# Changing a nanobody against the GTPase EngB

The surface this nanobody covers lies mainly near the target's C terminus, where a short strand runs between two helices and presents both hydrophobic side chains and backbone groups for hydrogen bonding. The target is the probable GTP-binding protein EngB from the Parcubacteria group. Every structure here is computed, and every verdict on binding is inferred from those structures rather than measured.

Target sequence: MQRNSKPKKKASRKLGLPPRTTKHFKPSTAAGVQVKFSRGINGTDSILLDPKPQIAFVGRSNVGKSSTINAILGAVVARTSSTPGKTQEINFFEVGGKGYFVDLPGYGYARMTDEAKDKIRKHIAWYITSGEAKPKMLVLILDARVGATEHDRELIGLARQEGHPLLIIANKIDKLSGNDRPKVMTKLVEEFPDADIIQFSASKKDNVTLVRKMLFGLLGIK

Starting nanobody: EVQLVESGGGLVQTGGSLRLSCTASGSISSFLYMGWYRQVPGTQYELVAGIFWKGNTIYEDSVKGRFTISRDNAKNTLYLQMNSLKPEDTGMYYCAGDTPSSPGLSWGQGTQVTVSS

Modelled complex:
Amino acid sequence: MQRNSKPKKKASRKLGLPPRTTKHFKPSTAAGVQVKFSRGINGTDSILLDPKPQIAFVGRSNVGKSSTINAILGAVVARTSSTPGKTQEINFFEVGGKGYFVDLPGYGYARMTDEAKDKIRKHIAWYITSGEAKPKMLVLILDARVGATEHDRELIGLARQEGHPLLIIANKIDKLSGNDRPKVMTKLVEEFPDADIIQFSASKKDNVTLVRKMLFGLLGIK
Amino acid sequence: EVQLVESGGGLVQTGGSLRLSCTASGSISSFLYMGWYRQVPGTQYELVAGIFWKGNTIYEDSVKGRFTISRDNAKNTLYLQMNSLKPEDTGMYYCAGDTPSSPGLSWGQGTQVTVSS
């Protein structure tokens, strides 16, 4: 027995407009893509000499970075915990034998000591600016309800200075009202005209397939 | 609400070419993403090609190198150039777009492409 019921076609289809909510898409190729943890690093490491391309993920704590990585990969590999001091490493996940998703530590967690906050900030800045890492895309995840924070703008500035291609994922878009969403998204587009910006919901799977296709393409995965 | 209208479909021989157009009632420069999707009746929809706000493109593997997505903001039109067509490219082709004003994609009515052997 099929697990999901098939909805009837909506009346809008009979007026020559396809139903907005009834499209059934082919399952993602991510279901067949092998993902494995490779290693966590704290600085210079031989993995940075690997010619495989990198997609690096960055974002403030609690924006849903781990959930976003997992949704794109179609596998639970990144932790969703934001426990201070436990996820200070930069974690490399090998994707389809073709490249890496690189999970940078979350920043801006309010209950961290000043020392821990500074260490994380320096660690992220090192990855972006050292010249040892050469990501094909730096993916900044933000919470759409909050928009870009000052630290987000600082990281975008570093990425721009270093010439890294940038994707901004406006996560948790499902938490915004229909009236607020256009305002938030318009502001982000106006503020960051040099970046691609995607409305996204890891929990509702909004635009997951589009982002997966973009990022997997950069890694050479079909 | 932005309306999307496809055109340019038709019957073509294997190895032939077609150019699909999608015209928007509003400015296409407001779309965060636009794409072409296709369906053989009774099957699931599949992404054919997409283009993002800053011009990054994506393609379904079977069309890569044969199809080219592009847009002309002055004409409010999204294009799909389809070359070296094969019978398996037969289907209904839809234009779709993601705008800041809507959580889902806006869809056109579709245009039929039929590739004869």

Numbering is sequential along each chain and follows no antibody scheme. At the start, the binder's CDR2 lies over the target's D196 and I198 and the helix bearing L210, K213 and M214. CDR3 hydrogen-bonds to the target's Q199 and reaches the other helix at M185, while the framework meets the target's N-terminal stretch from K23 to K26. Each round is built on the running best and compared with it.

## CDR3 and the M185 helix

When P to Y at position 100 is introduced in round 1, the complex is predicted to be tighter. The binder's proline touches only M185 of the target, whereas tyrosine extends along the helix to T186 and V189 as well. Covering more of this largely nonpolar face probably outweighs the loss of a contact between the binder's L32 and the target's Q199. Y100 is carried forward.

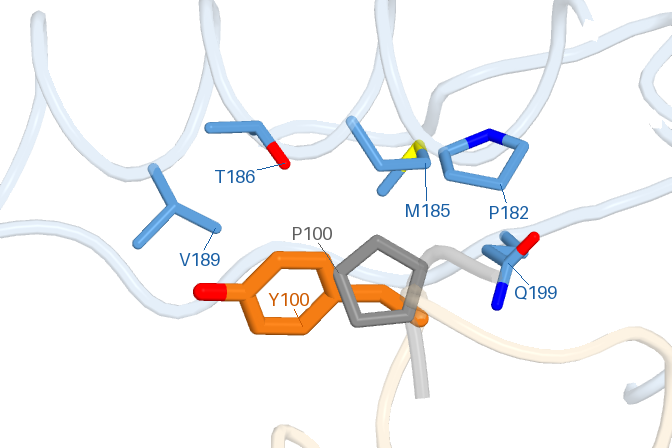
P to Y at position 100 near the target's M185, T186 and V189, with the old side chain gray, the new one orange and target residues blue. Each close-up shows one of several predicted models, with close polar atoms joined by dashes; the description keeps to bonds found in a majority of the models.

## CDR2 and the edges of the central strand

Round 2 pairs F to L at position 52 with I to V at position 58, and the interaction is expected to be strongly disfavoured. In CDR2, L52 keeps the target's I198 and M214 but trades L210 for D196, and V58 also lets go of L210. The binder shifts, losing framework contacts with the target's H24 and F25. Shrinking both side chains may leave this hydrophobic patch underfilled. Neither change is kept.

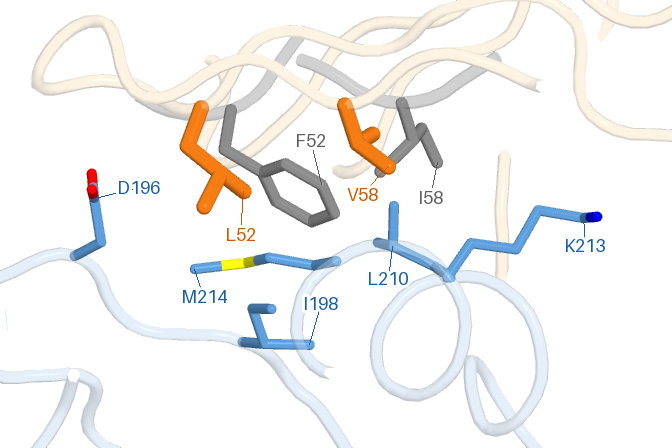
F to L at position 52 and I to V at position 58, with the target's I198, L210, K213 and M214.

Relative to the running best, round 3's D to L at position 98 seems to leave predicted complex formation about the same. This CDR3 aspartate hydrogen-bonds to the target's Q199, and leucine instead rests against Q199 and N207. The backbones of the binder's T99 and S102 gain hydrogen bonds to Q199, while its W53 loses the target's V189 and P193. The gains and losses may cancel, and the aspartate's bond looks replaceable. D98 stays.

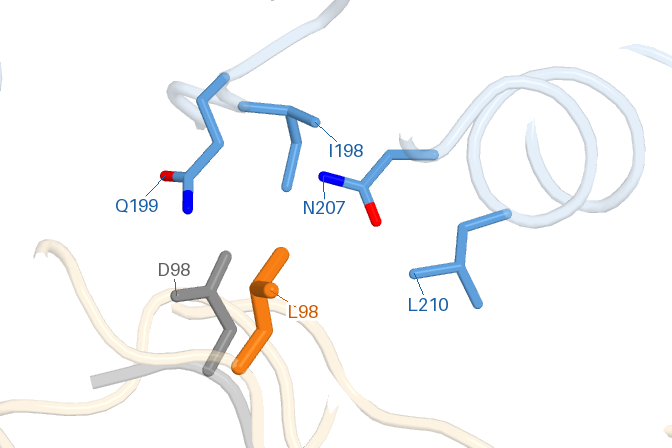
D to L at position 98 beside the target's Q199 and N207.

When I to V at position 58 goes into the running best alone, in round 4, predicted binding is weakened. Valine still meets the target's K213 and M214 but, one carbon shorter, no longer reaches L210. The binder also moves, and its Q44 leaves the target's K26. In this setting isoleucine appears to fit the helix better, and it stays.

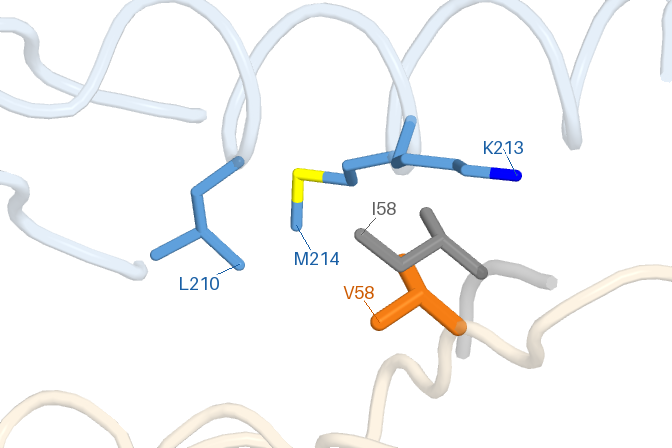
I to V at position 58 against the target's L210, K213 and M214.

Given W to A at position 53 and N to T at position 56, round 5 of the modelling expects improved binding. Alanine gives up tryptophan's contacts with the target's V189 and P193 but keeps the backbone hydrogen bond to D196. Threonine loses asparagine's hydrogen bond to D196 and stays against M214. The binder repositions, bringing its L32 onto the target's I197.

Lost contacts hardly explain a gain, though a less bulky CDR2 may settle more easily along the strand. Neither change is tested alone, so they share the credit, and both are carried forward.

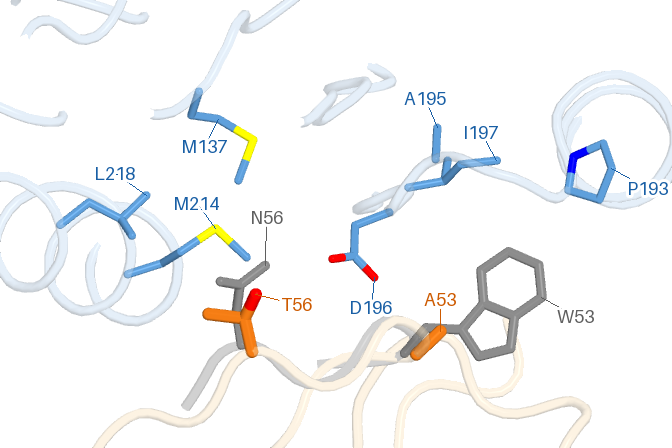
W to A at position 53 and N to T at position 56, near the target's P193, D196 and M214.

Predicted binding under F to L at position 52, alone in round 6, is impaired. The binder's phenylalanine spans the target's I198, L210 and M214. Leucine again misses L210 and leans toward the charged D196 as the binder shifts. With the rest of this design as it is, the broad ring seems to bridge strand and helix better, so F52 stays.

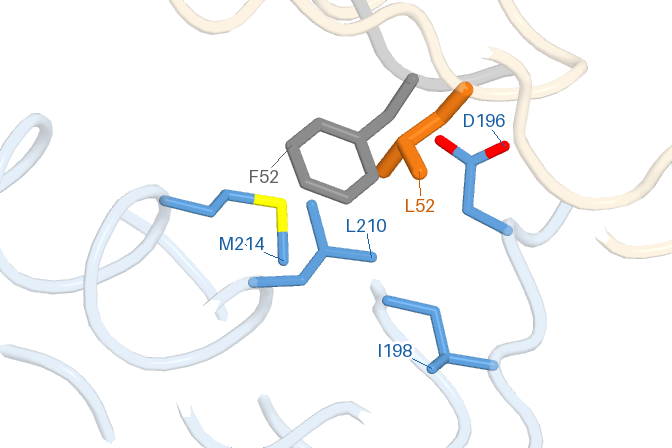
F to L at position 52 among the target's D196, I198, L210 and M214.

## CDR3, CDR1 and CDR2 around the strand

When P to V at position 103 is introduced in round 7, the modelled complex is essentially no different. Both residues only graze the target's R181, so although the binder moves, this CDR3 side chain probably has little to gain or lose. P103 stays.

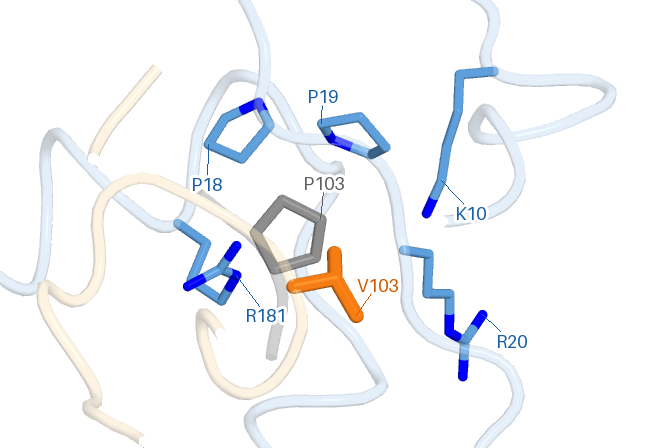
P to V at position 103, with the target's R181, K10 and R20.

Round 8 combines L to F at position 32, D to T at position 98 and Y to W at position 100, and the interaction is predicted to be heavily disfavoured. In CDR1, F32 contacts the target's I198 and Q199 where leucine touched I197. T98 scarcely reaches Q199 and loses the hydrogen bond, without the packing that leucine offered in round 3. W100 keeps the target's M185 and V189 and adds P182, but drops T186 and Q199.

The binder shifts, and its A53 loses the backbone bond to the target's D196. A loosened hold on the strand could explain the result, but no single change can be blamed. None is kept.

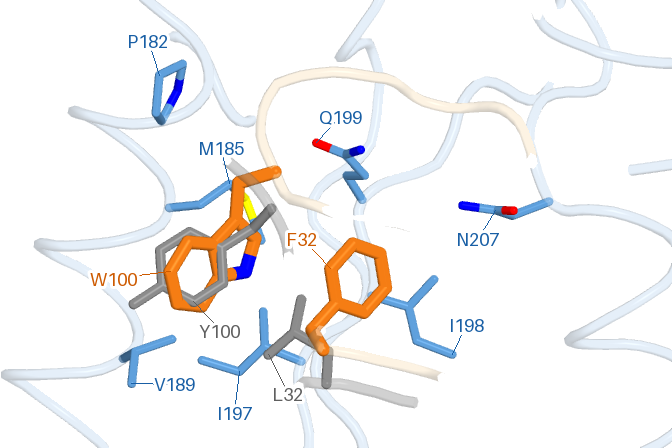
Y to W at position 100 and L to F at position 32, with the target's M185, V189 and I197 to Q199.

Relative to the running best, round 9's L to F at position 32 with K to R at position 54 seems to leave computed complex formation unaffected. F32 trades the target's I197 for I198. R54 does what lysine did, hydrogen-bonding to the target's P193 backbone, lying along D194 to D196 and bonding to D196 through its own backbone. Either long, basic side chain seems to suit this acidic stretch.

As the binder moves, its Y100 gains a hydrogen bond to the target's I197 backbone but leaves T186, and its D98 loses the bond to Q199. The even result hints that F32 alone is not the trouble in round 8. The running best is unchanged.

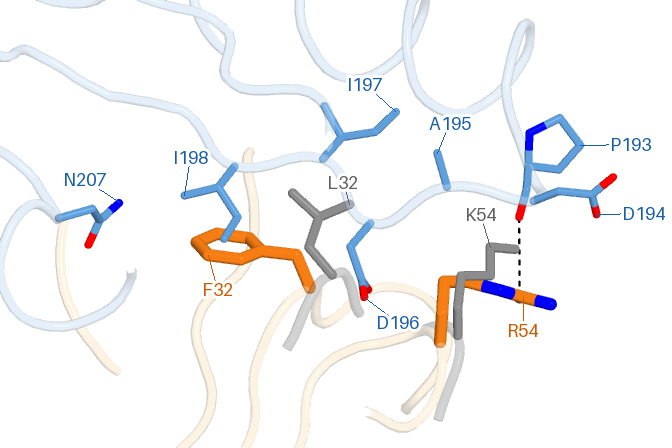
K to R at position 54 and L to F at position 32, along the target's P193 to I198.

When L to V at position 32, F to P at position 52 and Y to W at position 59 enter the running best in round 10, predicted binding is greatly weakened. V32 still touches the target's I197, and position 59 only brushes K213 with either ring. P52, however, hardly meets the target's D196 and M214, where phenylalanine covered I198, L210 and M214. The binder shifts and its T56 also leaves M214. Proline is the likeliest cause, since it empties the patch and constrains the backbone, but it is not isolated. All three changes are dropped.

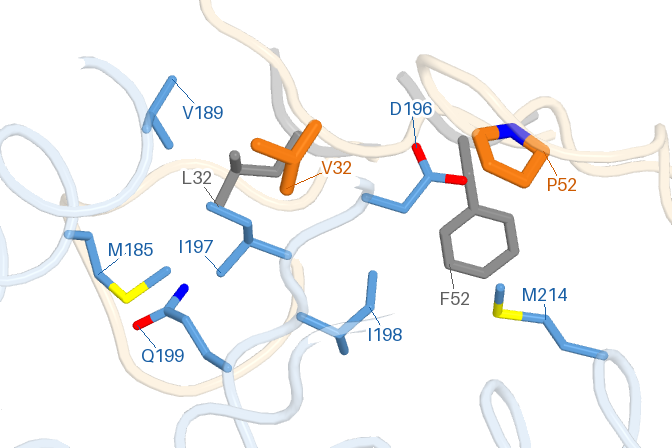
L to V at position 32 and F to P at position 52, with the target's D196, I197, I198 and M214.

## The M214 helix and the flanking loops

Given F to L at position 52, I to V at position 58 and D to L at position 98, the model expects improved binding in round 11. L52 rests on the target's D196 and M214, giving up I198 and L210. L98 exchanges the hydrogen bond to Q199 for packing against I198, Q199 and N207. V58 leaves K213 and moves along the helix to cover M214, G217 and L218.

In the new arrangement, the binder's Y33 gains the target's M214, its L47 meets K213 and its T56 moves from M214 to L218, while Y100 loses T186. Alone, each of these changes was predicted to be neutral or harmful, and the two CDR2 changes fared very badly together while W53 and N56 were present. Perhaps L98 now takes over I198, freeing a slimmer CDR2 to sit further along the helix. The gain belongs to the combination, which is carried forward.

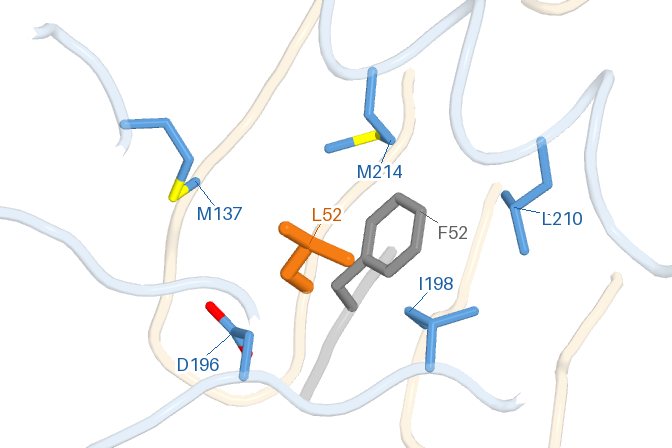
F to L at position 52, with the target's D196, I198, L210 and M214.

Predicted binding under round 12's K to R at position 54, T to L at position 99 and G to E at position 104 is severely impaired. R54 forms a salt bridge with the target's D194, though it leaves A195. L99 keeps the backbone bond to Q199. In CDR3, G104 only skims the target's N207, and E104 only skims A11.

The binder shifts, regaining some earlier contacts, but its V58 loses the target's G217 and L218 and its T56 loses L218. That retreat may cost more than the salt bridge earns. Nothing is kept.

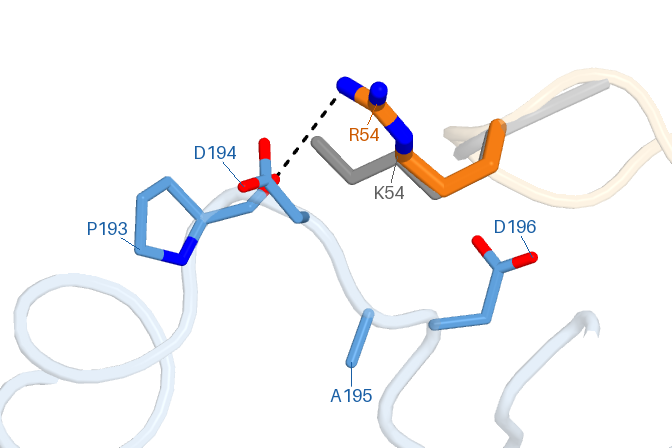
K to R at position 54 beside the target's P193 to D196, with the old binder laid onto the new pose.

When only K to R at position 54 and G to E at position 104 are introduced, in round 13, the complex is predicted to be weaker. R54 reproduces lysine's contacts, and E104 makes just a glancing contact with the target's K23. The binder's V58 again slips off the target's G217 and L218, and its Y33 loses M214.

Since R54 appears tolerated in round 9, suspicion falls on replacing the flexible glycine, although that change is not isolated. The larger drop in round 12 suggests that L99 adds a penalty of its own. The running best stands.

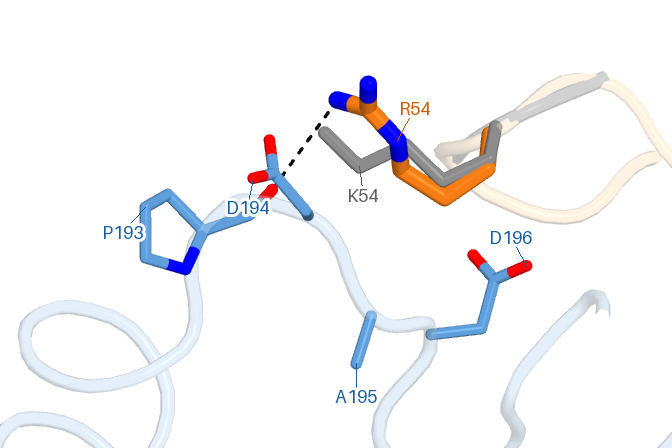
K to R at position 54 near the target's P193, D194, A195 and D196, with the old binder superposed on the new pose.

Under round 14's variant, Y to F at position 33 with V to M at position 58, the interaction is expected to be strongly disfavoured. Lacking the hydroxyl, F33 keeps the target's L210 but loses M214. M58 retains only M214, and the binder's T56 comes off L218 as the complex rearranges. A long methionine may fit poorly where compact valine lies close against the target's G217, but either change could be responsible. Both are dropped.

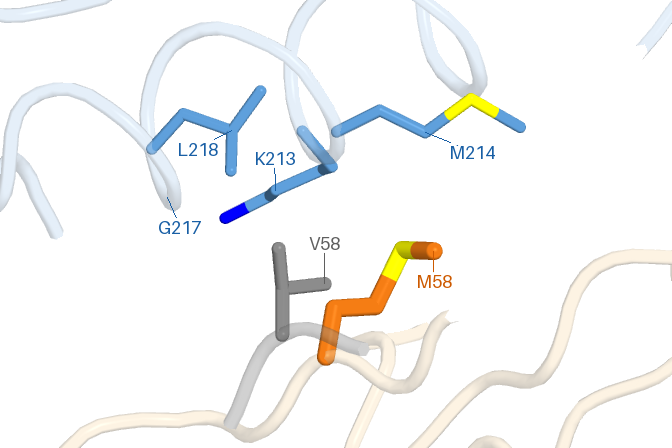
V to M at position 58 against the target's K213, M214, G217 and L218.

Relative to the running best, round 15's Y to F at position 33, G to R at position 50 and S to D at position 102 seem to disfavour predicted complex formation greatly. No reliable arrangement of the complex emerges, so the new contacts are unknown. Beforehand, the binder's Y33 lies on the target's L210 and M214, G50 just brushes M214, and the S102 backbone bonds to Q199. Arginine at position 50 could crowd a bulky charge against the hydrophobic helix face, but that is a guess. None of these changes is kept.

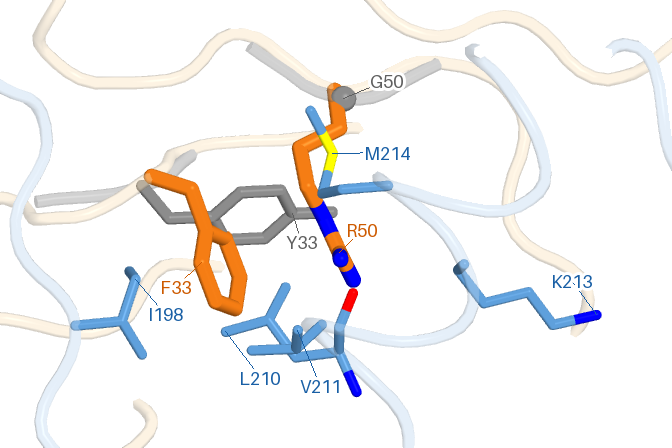
G to R at position 50 and Y to F at position 33 near the target's L210, K213 and M214, with the variant laid onto the earlier design's pose.

## What the predictions favour on this surface

The overall best design comes from round 11 and carries L52, A53, T56, V58, L98 and Y100. It is predicted to bind far better than the start, with a confidently modelled interface.

Final nanobody: EVQLVESGGGLVQTGGSLRLSCTASGSISSFLYMGWYRQVPGTQYELVAGILAKGTTVYEDSVKGRFTISRDNAKNTLYLQMNSLKPEDTGMYYCAGLTYSSPGLSWGQGTQVTVSS

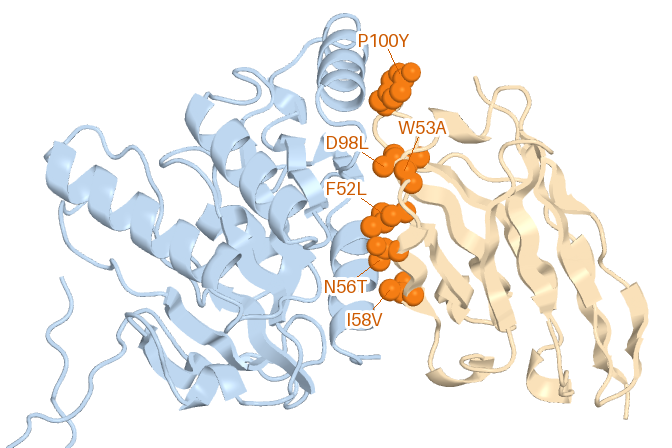
The whole final complex, with the target pale blue, the binder pale orange and the side chains that differ from the start as orange spheres.

The predictions favour a binder that holds the target's strand through backbone hydrogen bonds, from positions 53 and 54 to D196 and from 99 and 102 to Q199. Alanine suffices at 53 alongside T56, and a long, basic residue at 54 suits the target's P193 to D196.

On either side, they favour well-fitted, largely nonpolar packing. The binder's Y100 covers the target's M185 and V189, and is the one improvement traced to a single change. Its Y33, L52, T56 and V58 cover the helix face from L210 to L218, while L98 rests on I198. Positions 52, 58 and 98 are best treated as a set, because the smaller CDR2 residues are favoured only in the design that also has L98, A53 and T56.

The models argue against shrinking 52 or 58 alone, and against changes that pull CDR2 off the target's L218 or break its backbone bond to D196. Proline at 52, methionine at 58, phenylalanine at 33, leucine at 99 and charged residues at 50, 102 or 104 also call for caution, though each appears only in combination with other changes.